# Shaping a minibinder for a DUF2188 domain

The target is a bacterial DUF2188 domain-containing protein.

Target sequence: MMPESANPVQQPQTIIEIRPYRGGWQCFEGLGVGPYWIGESAKEDAIGYAKARAKFGRGEIRVLNQDGSLESVIDFNQNNR

Starting binder sequence: QNLAGLSEAERLRLEAEEVLPKVRLPHFRAAIRSMIEILLTVGDSDEEALEDFRRNLEKFREQAAEEAAAAQ

Predicted starting complex, target first:
């Protein structure tokens, strides 16, 4: 039996959450408030914004459904650019 | 005209319109457009939104500067 642990010291993870907000979609970045989008492409735009904000480090972009349940998770682990 | 007589929402909207042409990434541009539309709709009636937009303008300006630097 092989251990599957590949977790060194837990690095701080950035959690970015894409959620319904005021008839549109908002990007939460954990501290303070992020922008929100309205219109037909609001969800895609919020996700794209989150990807651009995830420039370095490790973390997750958590995309919620309209009812607040989790739809998907986009992991990121990017070099600092 | 009289910028000193503008409401907070009107000032923020004008600042957003000024930064919009300096940003190329579509999702950032869409956030700026959404901010402009919201400010035209709610005005000063939503103080939390105004505070959030003020902070978001700083992020939009940072993005514009990064894009300008990357283009060199």

All structures and effects on binding described here are a computational model's presumably reasonable guesses, and none has been measured.

## Helices 2 and 3 and the loop between them

Round 1 combines S34R in the binder's helix 2 with N56Q in helix 3, and is predicted to destabilize the complex. Ser34 lies against target Trp37 and hydrogen-bonds to the backbone of target Ile38, while Asn56 rests on target Pro35. The variant has no reliable placement, perhaps because a longer side chain crowds one of these sites. The starting sequence remains the working design.

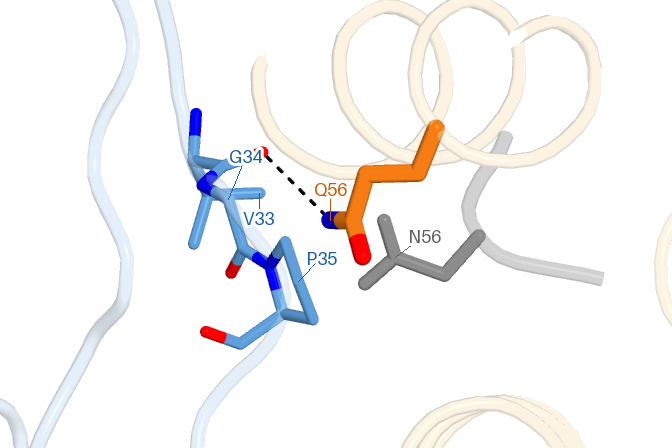
N56Q beside target Val33, Gly34 and Pro35, with the old side chain gray, the new one orange and target residues blue. Dashes in these pictures mark polar contacts in a single prediction; the text counts only contacts that most of the models share.

Round 2 makes the loop mutation D46L, which is computed to be unfavorable. Asp46 forms a salt bridge with target Arg22 that leucine cannot make. The binding mode becomes uncertain, and the lost charge pair is the likely cause.

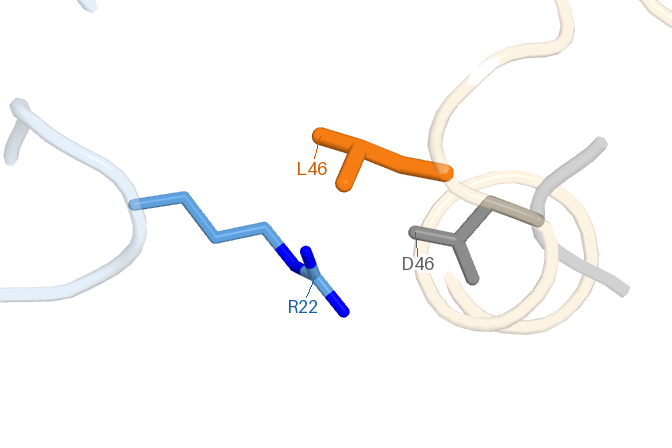
D46L beside target Arg22.

In round 3, I38M and D52V together are expected to hurt. Binder Ile38, on helix 2, sits against target Tyr36 and Ile38, and Asp52, on helix 3, meets target Val33. Both replacements are hydrophobic, yet no dependable complex emerges, so shape may matter more here than greasiness.

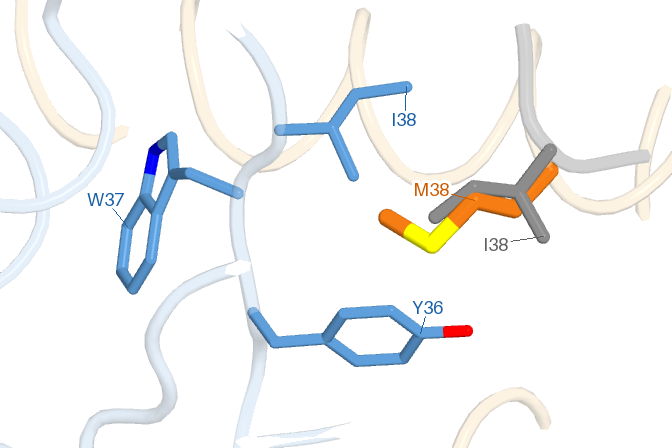
I38M with target Tyr36, Trp37 and Ile38.

Round 4 brings A31L and E66R, a pair predicted to destabilize the complex. Ala31 tucks against target Trp37, where leucine may not fit. Glu66 forms a salt bridge with target Lys55, which arginine would tend to repel. Either could explain why the variant cannot be placed with confidence.

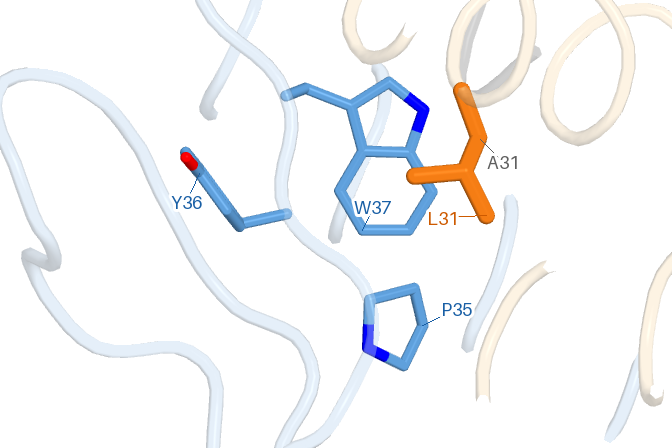
A31L with target Pro35, Tyr36 and Trp37.

The mutations of round 5, A30M and E66H, are computed to be unfavorable. Ala30 lies against target Asp45, and methionine adds considerable length there. Histidine cannot supply Glu66's negative charge to target Lys55. The new contacts are too uncertain to interpret.

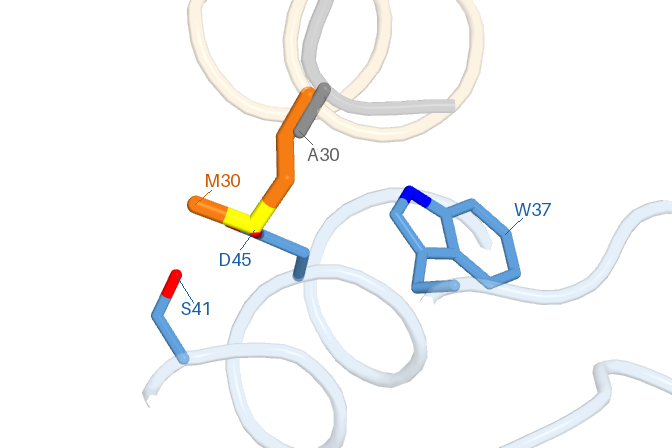
A30M laid onto the earlier design's pose, with target Trp37, Ser41 and Asp45.

## Along helix 3

Round 6 pairs N56F with K59T, and predicted stability is essentially unchanged. Phe56 extends the contact with target Pro35 to Val33 and Gly34. Thr59 only grazes target Tyr49 and Arg53, giving up lysine's salt bridge to target Glu29 but also removing a positive charge near Arg53. Gains and losses may cancel, and neither mutation is kept.

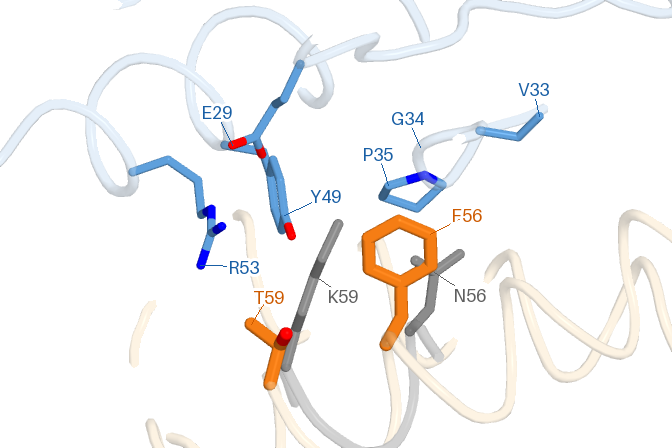
N56F and K59T with target Glu29, Val33, Gly34, Pro35, Tyr49 and Arg53.

Round 7 tries D46N in the loop and Q63M in helix 3, which together are expected to hurt. Gln63 only brushes target Lys55, whereas Asp46 pairs with target Arg22. Asparagine keeps aspartate's shape without its charge, and the binder's placement becomes doubtful. This agrees with round 2, although Q63M could contribute.

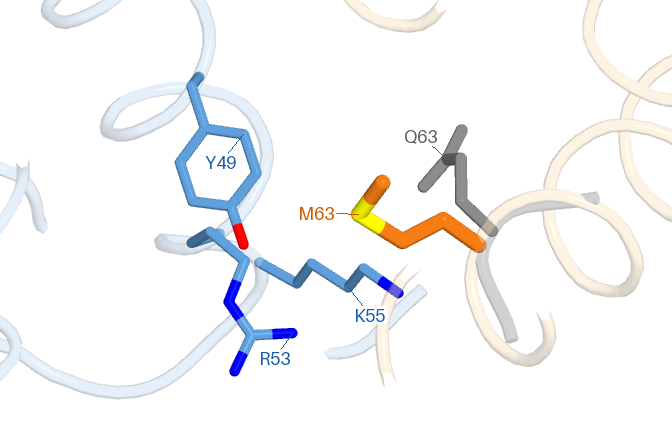
Q63M laid onto the earlier design's pose, with target Tyr49, Arg53 and Lys55.

## Around target Tyr36 and Trp37

In round 8, L25D and A30L are predicted to stabilize the complex. In the loop before helix 2, Asp25 keeps leucine's faint contact with target Ala52 and also approaches target Lys55, whose charge may suit it. Leu30 lightly touches target Trp37 and Asp45, replacing alanine's closer contact with Asp45.

Nearby contacts shift too. Binder Ala31 gains packing against target Pro35 and Tyr49, and Ser34 moves its hydrogen bond from the backbone of target Ile38 to that of Tyr36. Binder His27 loses its backbone hydrogen bond to target Trp37, and Glu66 its salt bridge to target Lys55. A better seating of helix 2 may explain the gain, though neither mutation can be credited alone. Both enter the working design.

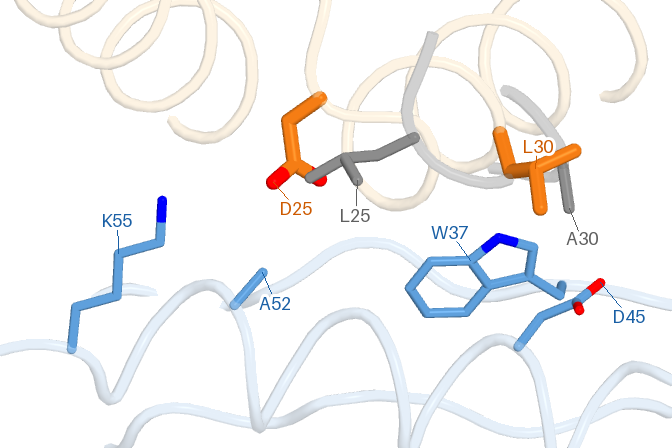
A30L and L25D with target Trp37, Asp45, Ala52 and Lys55.

Round 9 introduces I38F and D52N, computed to be strongly unfavorable. Binder Ile38 rests on target Tyr36, and Asp52 on target Val33, but the variant finds no convincing fit. An aromatic ring may be too bulky at position 38. As in round 3, both positions change at once, so their effects cannot be separated.

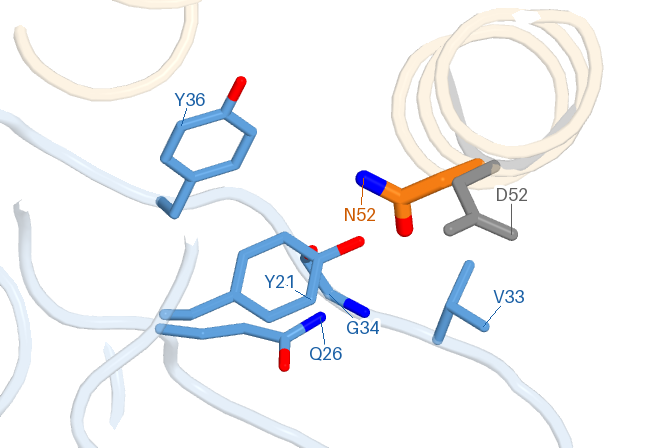
D52N laid onto the earlier design's pose, with target Tyr21, Gln26, Val33, Gly34 and Tyr36.

With L30F and F53L, round 10 is expected to hurt badly. Leu30 skims target Trp37 and Asp45, while Phe53, on helix 3, leans on target Tyr36. No trustworthy arrangement remains. Crowding by the new ring at position 30 is one possible reason, and altered packing at 53 is another.

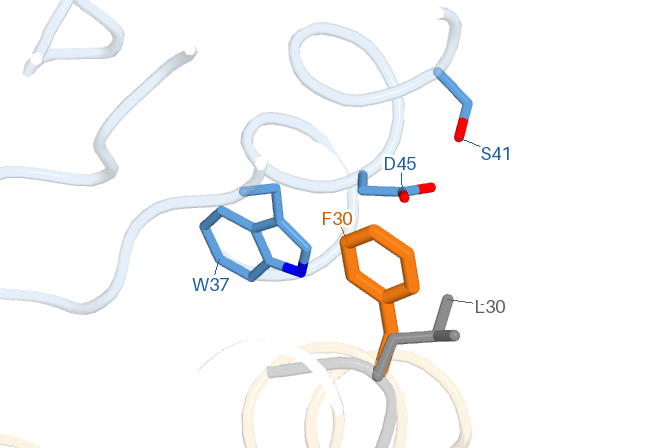
L30F laid onto the earlier design's pose, with target Trp37, Ser41 and Asp45.

Round 11 makes F53H alone, and the mutation is computed to be favorable. His53 touches target Tyr36 more lightly than phenylalanine does, while binder Leu30 gains a backbone hydrogen bond to target Trp37. The local contact does not explain the gain, but a smaller, more polar ring may let the helices settle differently. The working design takes on His53.

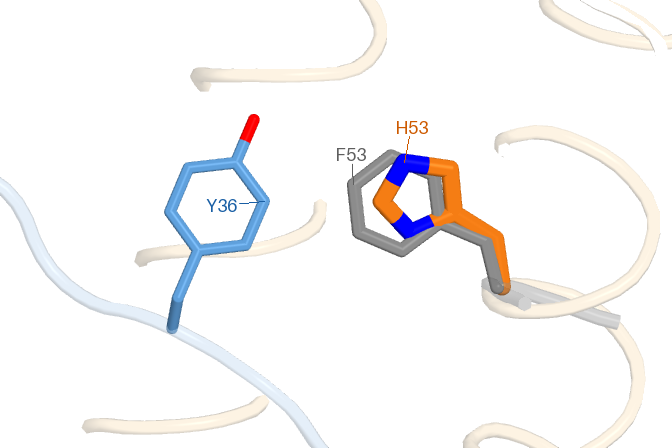
F53H beside target Tyr36.

## The ends of helix 2 and the face of helix 3

Round 12 combines T41I with D52Q and is predicted to destabilize the complex greatly. Neither threonine nor isoleucine at position 41, late in helix 2, makes a lasting contact with the target. Asp52 only grazes target Tyr21 and Val33, whereas Gln52 hydrogen-bonds to Tyr21 and lies against Val33. These contacts look like gains and leave the outcome unexplained.

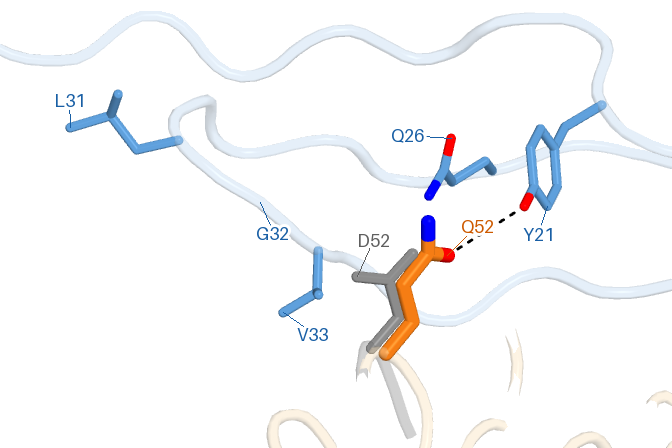
D52Q with target Tyr21, Gln26, Leu31, Gly32 and Val33.

F28Y and L30Y, in round 13, are computed to be highly unfavorable. Phe28, early in helix 2, nestles against Tyr49, Ala52 and Arg53 on the target's helix. An added hydroxyl could lack room or a hydrogen-bond partner there, and Tyr30 again puts a ring where leucine was. The variant has no well-defined placement to confirm either idea.

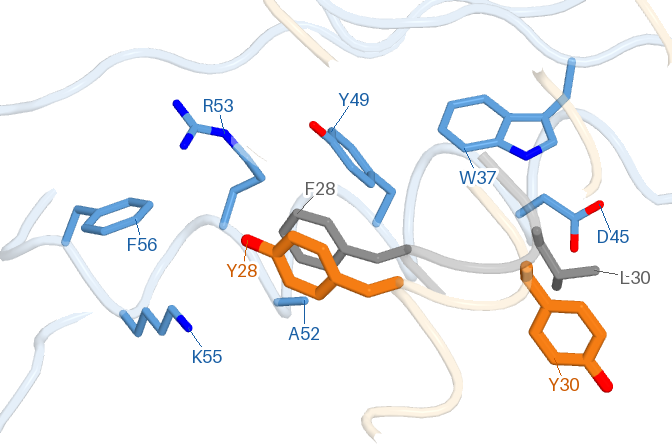
F28Y and L30Y with target Trp37, Asp45, Tyr49, Ala52, Arg53, Lys55 and Phe56.

Round 14 pairs D52Q with K59A, and this is expected to help greatly. In place of aspartate's faint contacts, Gln52 hydrogen-bonds to target Gln26 and the backbone of target Gly32, and lies against Gly34. Glutamine reaches farther than aspartate and can both donate and accept hydrogen bonds. Ala59 only brushes target Val33, Tyr49 and Arg53, but it removes a positive charge near Arg53, and by now Lys59 has no salt bridge to lose.

Elsewhere, binder Asp44 gains a hydrogen bond to target Tyr36, and binder Arg55 bonds to the backbone of target Leu31 and contacts Gly32. Leu30 loses its backbone bond to target Trp37. Both mutations join the working design. The contrast with round 12 suggests that the accompanying mutation matters: T41I may be costly, K59A may be valuable, or both.

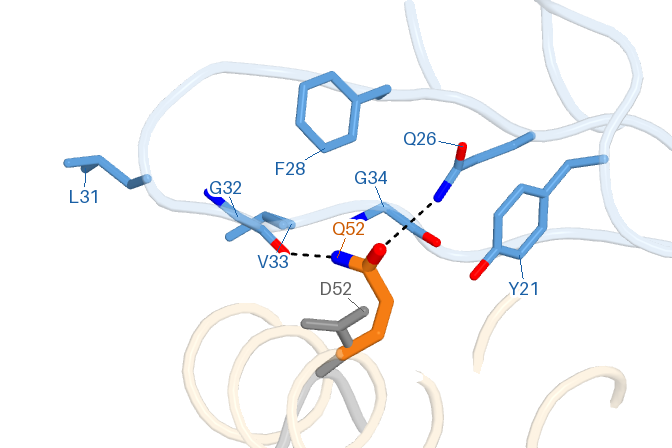
D52Q with target Tyr21, Gln26, Phe28, Leu31, Gly32, Val33 and Gly34.

Round 15 tries F28W and L30F, predicted to destabilize the complex severely. Tryptophan may overfill binder Phe28's site among target Tyr49, Ala52 and Arg53, and Phe30 may crowd target Trp37 and Asp45. The binding mode is again unresolved. Every variant with an aromatic residue at position 30 fares much worse, though each carries a second mutation.

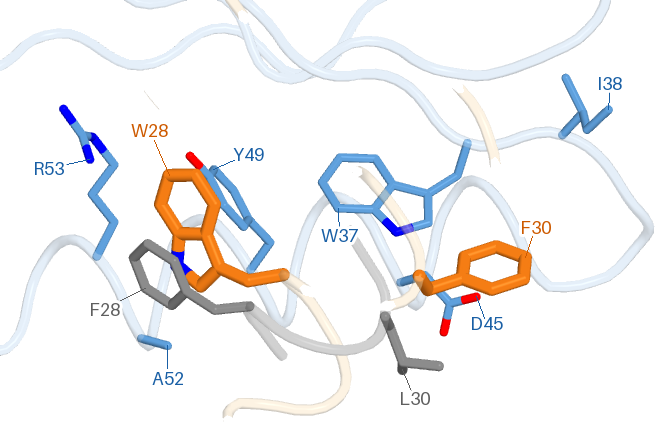
F28W and L30F with target Trp37, Ile38, Asp45, Tyr49, Ala52 and Arg53.

## Facing target Gly32 to Pro35

In round 16, Q52W and N56D are expected to hurt a great deal. Tryptophan is unlikely to reproduce Gln52's hydrogen bonds to target Gln26 and Gly32. Asn56 bonds to the backbone of target Gly34 and rests on Gly34 and Pro35, and aspartate would trade its donor group for a charge. The variant cannot be positioned reliably, plausibly because this polar network is disrupted.

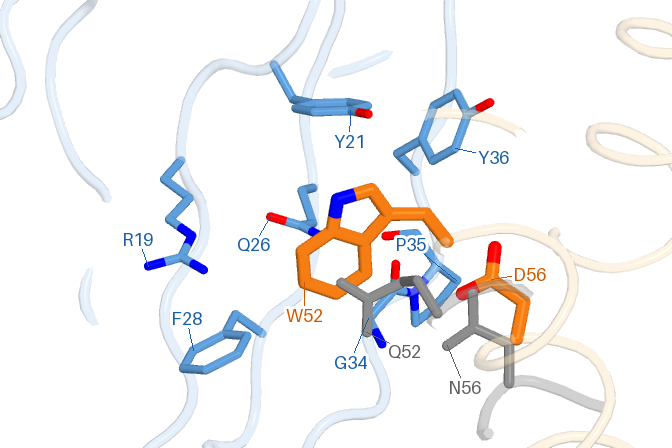
Q52W and N56D with target Arg19, Tyr21, Gln26, Phe28, Gly34, Pro35 and Tyr36.

Round 17 makes Q52R and E66D, a combination computed to be very unfavorable. The binder adopts a different pose, with Arg52 against target Trp37, Asp45 and Gly48, away from glutamine's partners Gln26 and Gly32. Asp66 loses glutamate's faint contact with target Phe56. The lost hydrogen bonds at position 52 seem the likelier cause, though the pair does not isolate it.

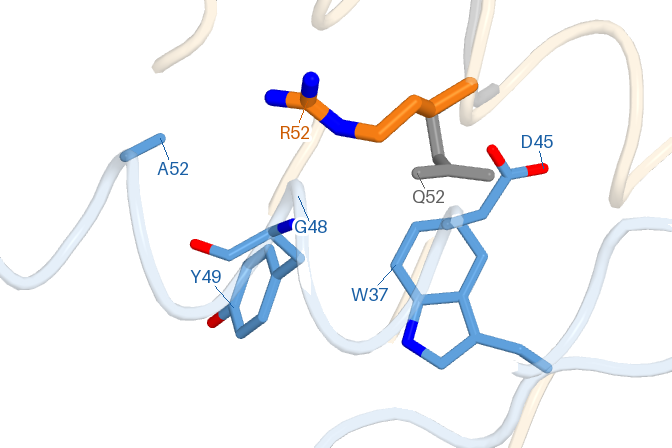
Q52R with target Trp37, Asp45, Gly48, Tyr49 and Ala52, the old binder laid onto the new pose.

## The whole interface

The best design is the working design from round 14. It carries L25D, A30L, D52Q, F53H and K59A, and is predicted to form a far more stable complex than the start, with a confidently modelled interface.

Final binder sequence: QNLAGLSEAERLRLEAEEVLPKVRDPHFRLAIRSMIEILLTVGDSDEEALEQHRRNLEAFREQAAEEAAAAQ

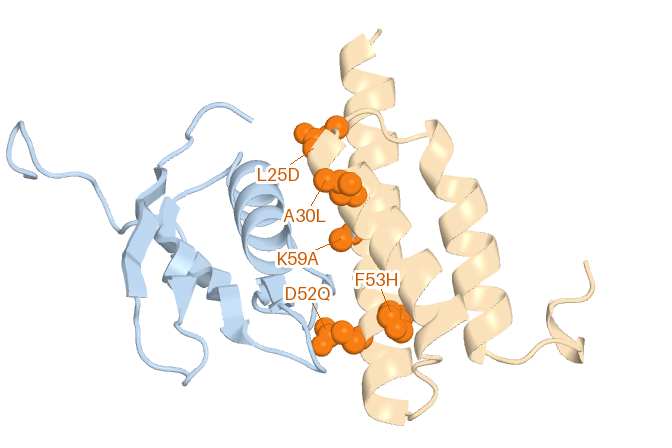
The final complex, with the target pale blue, the binder pale orange and side chains that differ from the start as orange spheres.

The predictions favor a binder that follows the target's loop from Leu31 to Trp37 and covers the neighboring helix around Tyr49. On binder helix 2, the rings of His27 and Phe28 meet that helix, and small residues at 31 and 34 fit against target Trp37. Ser34 also bonds to the backbone of target Tyr36, whose side is met by aliphatic binder Ile38. Asp25 and Leu30 are favored as a pair.

On helix 3, the predictions favor polar side chains that reach the target's backbone, namely Gln52, Arg55 and Asn56, with Phe60 covering target Pro35 and Tyr49. Histidine is preferred to phenylalanine at binder position 53, and small, neutral Ala59 does well alongside Gln52. Binder Asp44, Asp46 and Glu48 supply negative charge to target Arg22.

The clearest thing to avoid is losing the charge on binder Asp46. Paired mutations also argue, less directly, against aromatic residues at 30, larger side chains at 28, 31 and 34, methionine or phenylalanine at 38, isoleucine at 41, and tryptophan or arginine in place of Gln52.